The target is dimethylmenaquinone methyltransferase.

Target sequence: MTPITERKAQLETRLAQLQDRLSQIEAELDSHEAKDWEEAATEREGDEVLEGMGLSGLQEIRMIEAALQRIAQGEYGFCAKCGAQIAEQRLDVLPFTPFCHSCAQ

Starting binder: PPPHFDLTPREKELFAPAMQMADRLMGKGISLERALAIVREVFRKNGYSEKDFEKFAAVYKAAQ

In silico complex, binder last:
């Protein structure tokens, strides 16, 4: 069972990474000529394709901030919809999730 | 007791959107097995190994 302090650190690290990625994207967009934008967009890494199938970066930031609030309030690790304890394997992959498997479907 | 997985940071970044995709598919009424088959094809198409997919599938099943 992962300690709450470790969950907090994971969330804070991921938040910083997402904020840095958004800043880098803005800098790249500012530095590219118009014709180069289409080439840059089509050469995304495979992990960016999978992110497009999940939450957007801004939505993930909001979810992480909410998860950090739940840690501060002593509510982390329990489903916001049904109250069930969220599986540790689920939190290992989606530490920001407010939902158990059943409620997340 | 549920199985424990040692996930690397790379695996966590890969498995997060895959888990969200599988959740959406099952929420639409698609069976676990078919949802995983779809994710397998997404992994293959994007150049991820069969070993990556097999670990994701084990994690997703344990997270039920």
């Amino acid at each position: 069972m992962t300690p709450i302090t470790e969950r907090k650190a994971q969330l804070e690290t991921r938040l910083a990474q997402l904020q840095d990625r958004l800043s880098q994207i803005e800098a790249e967009l500012d530095s590219h000529e118009a014709k180069d934008w289409e080439e840059a967009a089509t050469e995304r890494e495979g992990d960016e394709v999978l992110e497009g199938m999940g939450l957007s970066g801004l939505q993930e930031i909001r979810m992480i901030e909410a998860a950090l609030q739940r840690i501060a309030q002593g509510e982390y690790g329990f489903c916001a919809k049904c109250g069930a304890q969220i599986a540790e394997q689920r939190l290992d992959v989606l530490p920001f999730t407010p939902f158990c498997h059943s409620c997340a479907q | 007791p549920p199985p424990h997985f040692d996930l690397t940071p790379r695996e966590k970044e890969l498995f997060a959107p895959a888990m969200q995709m599988a959740d959406r598919l099952m929420g639409k009424g698609i069976s676990l097995e078919r949802a995983l088959a779809i994710v397998r094809e997404v992994f293959r198409k994007n150049g991820y190994s069969e070993k990556d997919f097999e670990k994701f599938a084990a994690v997703y099943k344990a997270a039920q």

All structures and effects described here are computational predictions, assessed at the binding interface rather than measured.

The first mutant is K12H+A16M+A62T. Binder Lys12 grazes target Gln10 and Asp92, Ala16 grazes target Val93 and Leu94, and Ala62 rests against target Gln89. Modelling says these edits greatly weaken the interface, so they are dropped. No reliable binding arrangement emerges. Enlarging two alanines that face the target may crowd it, but the effects cannot be separated.

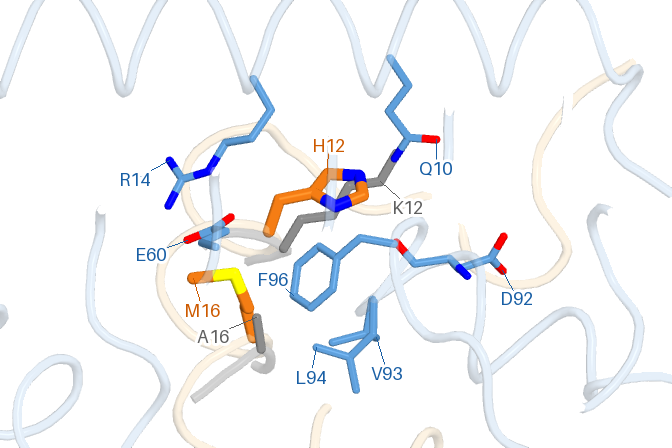
A16M and K12H, with old side chains in gray, new ones in orange, and target residues including Gln10, Asp92, Val93 and Leu94 in blue. Throughout, dashed lines are the polar contacts of just the one model drawn; a bond that most other predictions lack is treated as absent in the text.

Next is L14M+F15L+A16V+D23L. Binder Leu14 and Ala16 touch the target only lightly, Phe15 lies against target Val93, and Asp23 forms a salt bridge with target Arg90. Taken as a whole, this mutant is predicted to bind far less tightly than the starting design. It cannot be placed with confidence. Leucine cannot keep the salt bridge, which is one plausible cost.

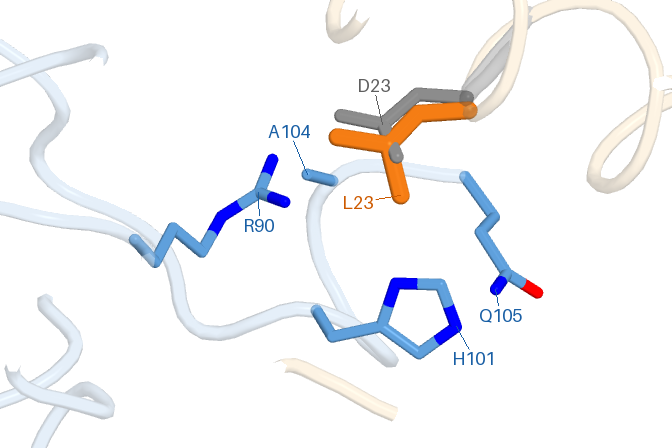
D23L, laid onto the earlier design's pose, with target Arg90, His101, Ala104 and Gln105.

R44D reverses a charge in the binder's second helix, where Arg44 has no lasting contact with the target. With this edit, predicted affinity rises, and the mutant becomes the current lead. Asp44 makes no steady contact either, but binder Asn46 now meets target Val49, so the benefit seems indirect.

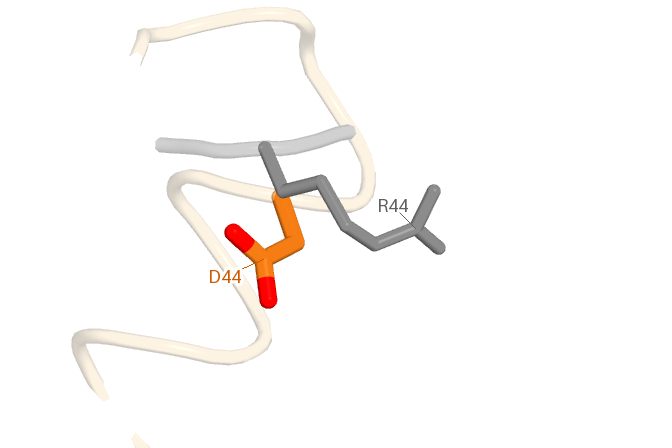
R44D, with no target residue near enough to draw.

N46S shortens the binder asparagine that meets target Val49. The model says it weakens the interface, and Asn46 stays. Ser46 loses the contact, and binder Pro17 and Val42 lose theirs with target Met53. Serine is probably too short to support this edge of the interface.

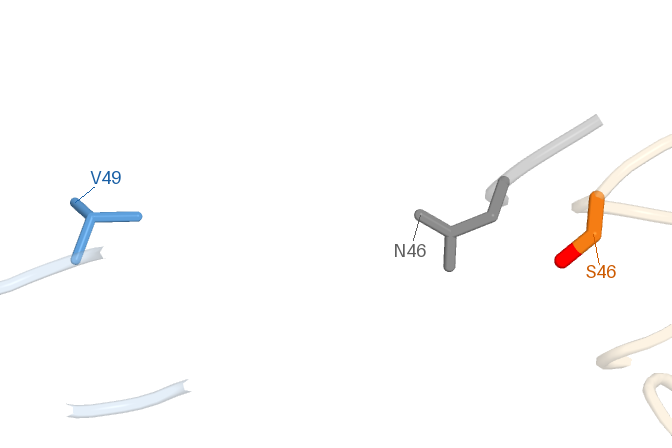
N46S beside target Val49.

Q20L replaces binder Gln20, which touches target Gly54, Leu55 and Leu94 and hydrogen-bonds to the Leu55 backbone. Taken alone, it is expected to bind about as tightly as the current lead, and it is not kept. Leu20 gives up the hydrogen bond but still touches both target leucines, so hydrophobic contact may compensate.

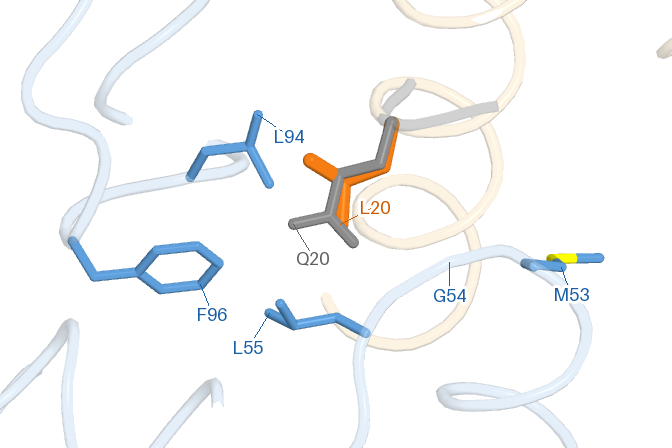
Q20L among target Met53, Gly54, Leu55, Leu94 and Phe96.

Now consider K12R+P17Q+M26K+A57I. Binder Lys12 skims target Gln10 and Asp92, Pro17 sits against target Leu50 and Met53, Met26 meets target Gln105, and Ala57 has no steady partner. With these edits, computed affinity rises, and all four carry forward. Gln17 hydrogen-bonds to the target backbone at Gly54 and Leu55, and Lys26 to target His101, while Arg12 makes only light contact and Ile57 none that lasts. Binder Gln20, Asp23 and Arg24 gain contacts with target Phe96, Ala104 and Gln105 respectively, as some packing elsewhere is lost. The new hydrogen bonds may help, as may removing a proline from a helix, but no edit is isolated.

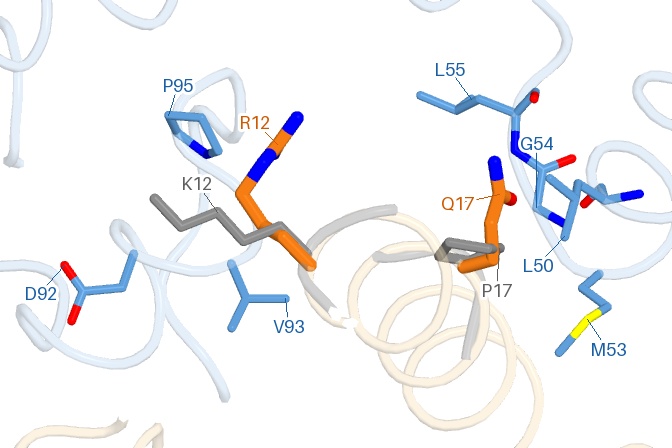
P17Q and K12R, with target residues including Met53, Gly54, Leu55, Asp92 and Val93.

In A18L+R24P+A63V, binder Ala18 starts out grazing target Met53, Arg24 bonds to that residue's backbone and touches target Gln105, and Ala63 nestles against target Gln89 and Arg90. The model says the interface weakens sharply, and the edits are discarded. No dependable complex is found. Proline may disrupt the first helix, and valine may crowd a spot suited to alanine.

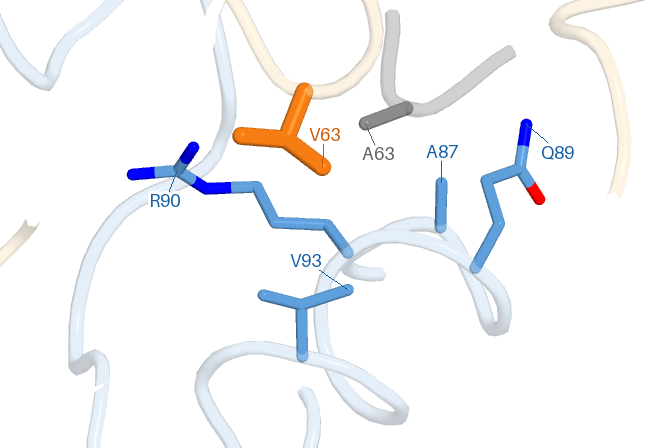
A63V with target Ala87, Gln89, Arg90 and Val93.

A16E+K26L+A63G alters binder Ala16, which lies on target Val93, Lys26, bonded to target His101, and Ala63, beside target Gln89 and Arg90. This mutant is predicted to bind far less tightly than the current lead. Glu16 reaches target Leu94 and Phe96 but brings its negative charge near target Glu60. Leu26 gives up the hydrogen bond, and Gly63 retains only glancing contacts. Repulsion, lost bonding and a more flexible helix could each contribute.

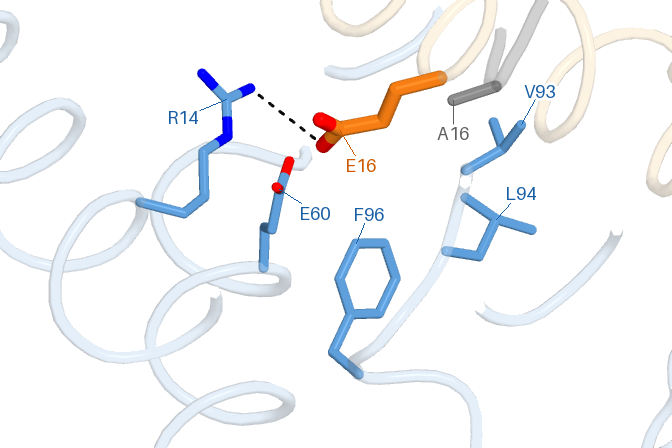
A16E with target Arg14, Glu60, Val93, Leu94 and Phe96.

L7F+P9E+V59I changes binder Leu7 and Val59, which both brush target Val93, and Pro9, which has no steady contact. With the binder so modified, predicted affinity rises, and this becomes the current lead. Phe7 lies against target Asp92 and Val93, Glu9 approaches target Arg14 and Gln17, and Ile59 makes only light contact. Binder Arg12 now presses on target Val93 and hydrogen-bonds to its backbone, and Phe5 regains target Gln89. A closer fit around target Val93 is a likely explanation for the combined gain.

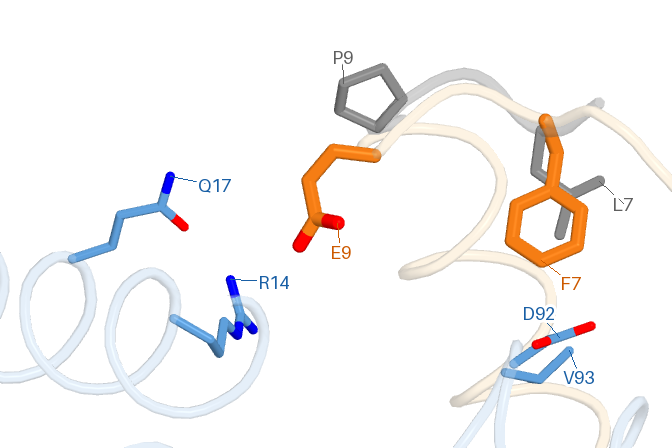
L7F and P9E with target Arg14, Gln17, Asp92 and Val93.

P2D+A16V+Q64S involves binder Pro2, in faint contact with target Gln89, Ala16, on target Val93, and Gln64, on target His101. Modelling says the interface becomes much weaker. Val16 touches target Leu94 and Phe96 as well as Val93, but binder Arg12 shifts its hydrogen bond from target Val93 to the backbone of target Asp92. The bulkier valine may displace the arginine, so added contact need not mean a better fit.

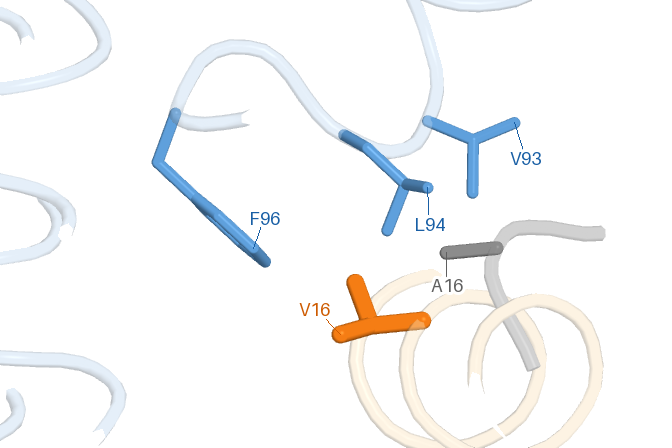
A16V with target Val93, Leu94 and Phe96.

Q20L returns, with binder Gln20 now lying against target Leu94 and Phe96. On its own, it is expected to bind about as tightly as the current lead, which stays. Leu20 adds contact with target Leu55, and binder Gln17 bonds to that residue's backbone. This hydrophobic patch apparently accepts either side chain.

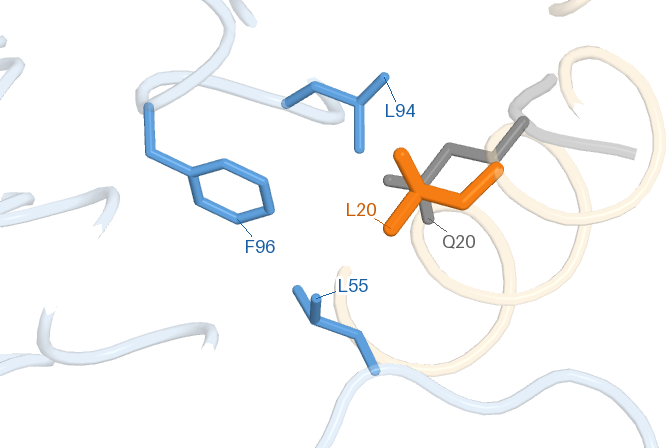
Q20L with target Leu55, Leu94 and Phe96.

E9A+K45R+I59V+Y60F comes next. Binder Glu9 and Ile59 touch the target lightly, Lys45 has no steady partner, and Tyr60 leans on target His101. With these edits, predicted affinity falls steeply. Ala9 and Phe60 make no lasting contact, binder Phe7 loses target Asp92, and Arg12 loses its bond to target Val93. Several small changes may together loosen that region.

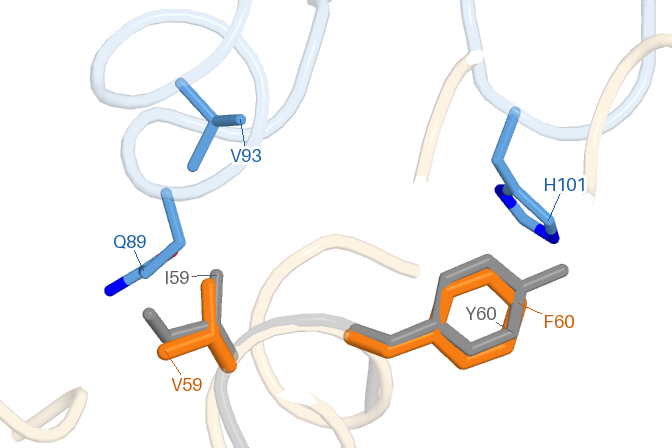
I59V and Y60F with target Gln89, Val93 and His101.

R34E reverses the charge of binder Arg34, a second-helix residue without steady target contact. The model says it leaves the interface intact, and it is not adopted. Glu34 also stays clear of the target, which probably explains the indifference.

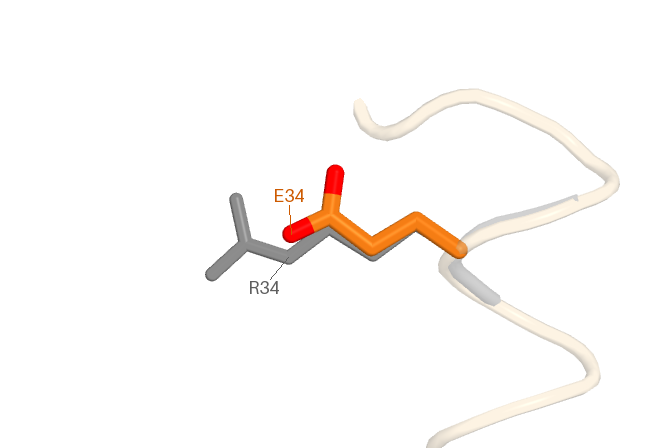
R34E, with no target residue within drawing range.

R24Q replaces binder Arg24, which by now only skims target Gln105. Taken alone, this mutant is predicted to bind about as tightly as the current lead, so Arg24 remains. Gln24 sits more firmly against target Gln105, to no evident benefit. Positive charge seems dispensable here.

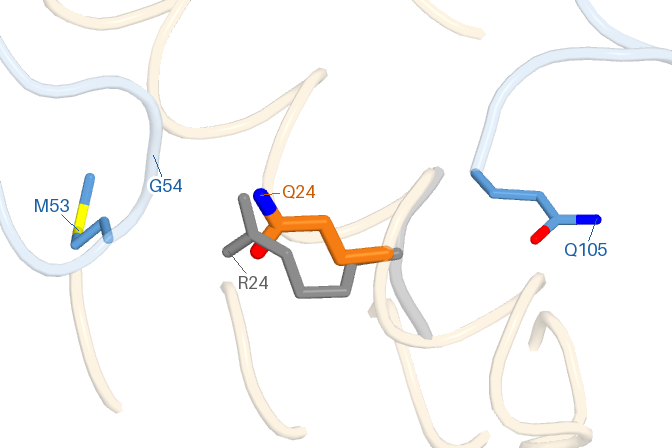
R24Q with target Met53, Gly54 and Gln105.

E9D+R12M+I59M changes the binder's lightly engaged Glu9 and Ile59 along with Arg12, which holds target Val93 while lying near the like charge of target Arg14. With these edits, computed affinity drops sharply. No trustworthy arrangement is found. Methionine removes the charge conflict but cannot donate arginine's hydrogen bond, which may matter more.

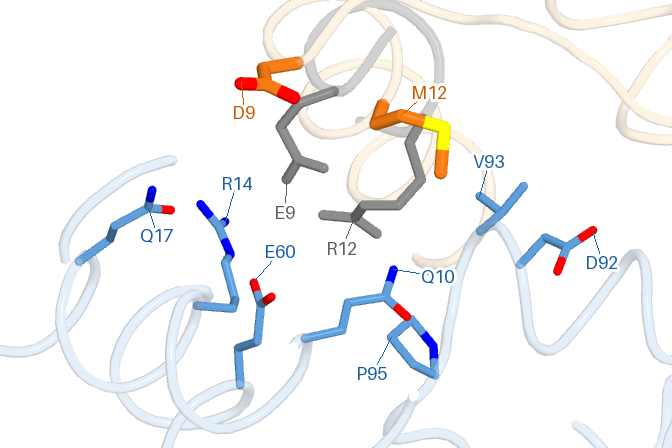
R12M and E9D, with target residues including Arg14, Gln17, Asp92 and Val93.

F7L+R12K+Q20R acts on binder Phe7 and Arg12, both against target Val93, and Gln20, against target Leu94 and Phe96. The model says the interface weakens greatly. Leu7 and Lys12 merely brush target Val93, while Arg20 puts a charge beside target Leu55 and Leu94. Lysine keeps the positive charge but not the backbone bond, suggesting that arginine's reach and shape matter, though all three edits may cost something.

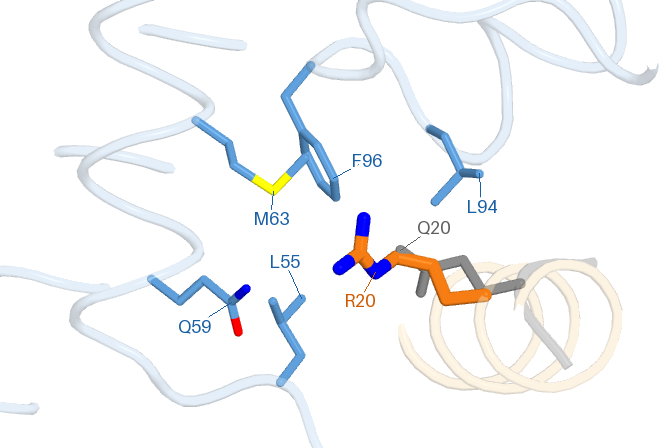
Q20R with target Leu55, Gln59, Met63, Leu94 and Phe96.

Y60F removes only the hydroxyl from binder Tyr60, which leans on target His101. By itself, it is expected to bind about as tightly as the current lead, and it is not kept. Phe60 loses that contact, which thus seems to count for little. The earlier drop with E9A+K45R+I59V+Y60F probably comes from the other edits or their combination.

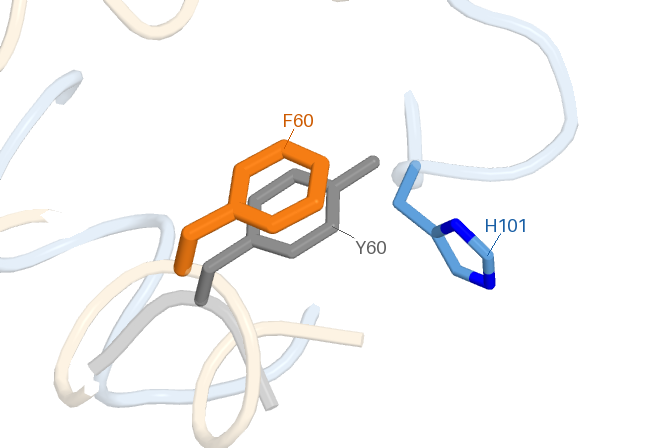
Y60F beside target His101.

R12F+M19I+Y60Q replaces binder Arg12, bonded to target Val93, Met19, lying across target Arg90, Val93 and Leu94, and Tyr60, on target His101. With this set, predicted affinity falls a long way. The binder cannot be reliably positioned. Phenylalanine cannot make arginine's hydrogen bond, and branched isoleucine may fit poorly where flexible methionine lies.

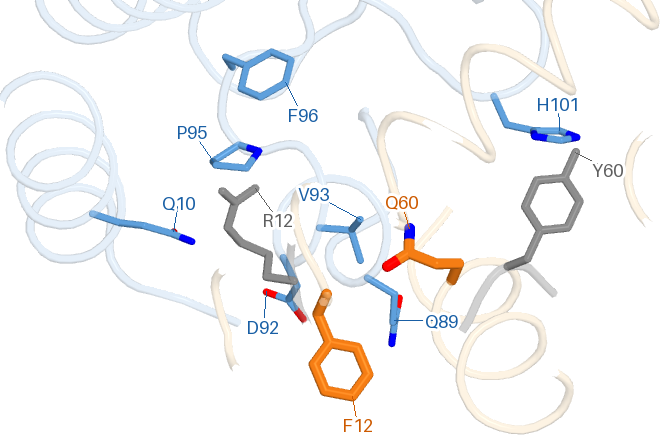
R12F and Y60Q, laid onto the earlier design's pose, with target residues including Asp92, Val93 and His101.

The best design overall carries L7F+P9E+K12R+P17Q+M26K+R44D+A57I+V59I. It is predicted to bind far better than the starting design, with a confidently modelled interface.

Final binder: PPPHFDFTERERELFAQAMQMADRLKGKGISLERALAIVREVFDKNGYSEKDFEKFIAIYKAAQ

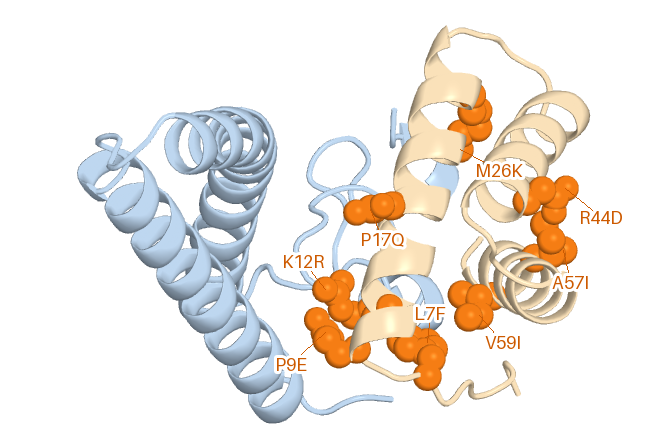
The final complex, with the target pale blue, the binder pale orange, and side chains that differ from the start as orange spheres.

The predictions favor a binder that surrounds target Val93 and Leu94 with hydrophobic side chains: aromatic rings at binder positions 7 and 15, a small alanine at 16 and methionine at 19. Polar contacts frame this patch. Binder Arg12 bonds to the backbone of target Val93, Glu13 pairs with target Arg14 and Arg21, Asp23 pairs with target Arg90, and Lys26 bonds to target His101. Binder Pro3, Phe5, Ala62 and Ala63 gather around target Gln89. Most of these preferences are inferred from contacts and combined edits.

Single edits favor Asp over Arg at binder position 44 and Asn over Ser at 46, and they tolerate Leu20, Gln24, Glu34 and Phe60. The combined edits argue, less directly, against enlarging Ala16, replacing Arg12 or Ala63, putting proline at 24, or swapping Asp23 or Lys26 for leucine.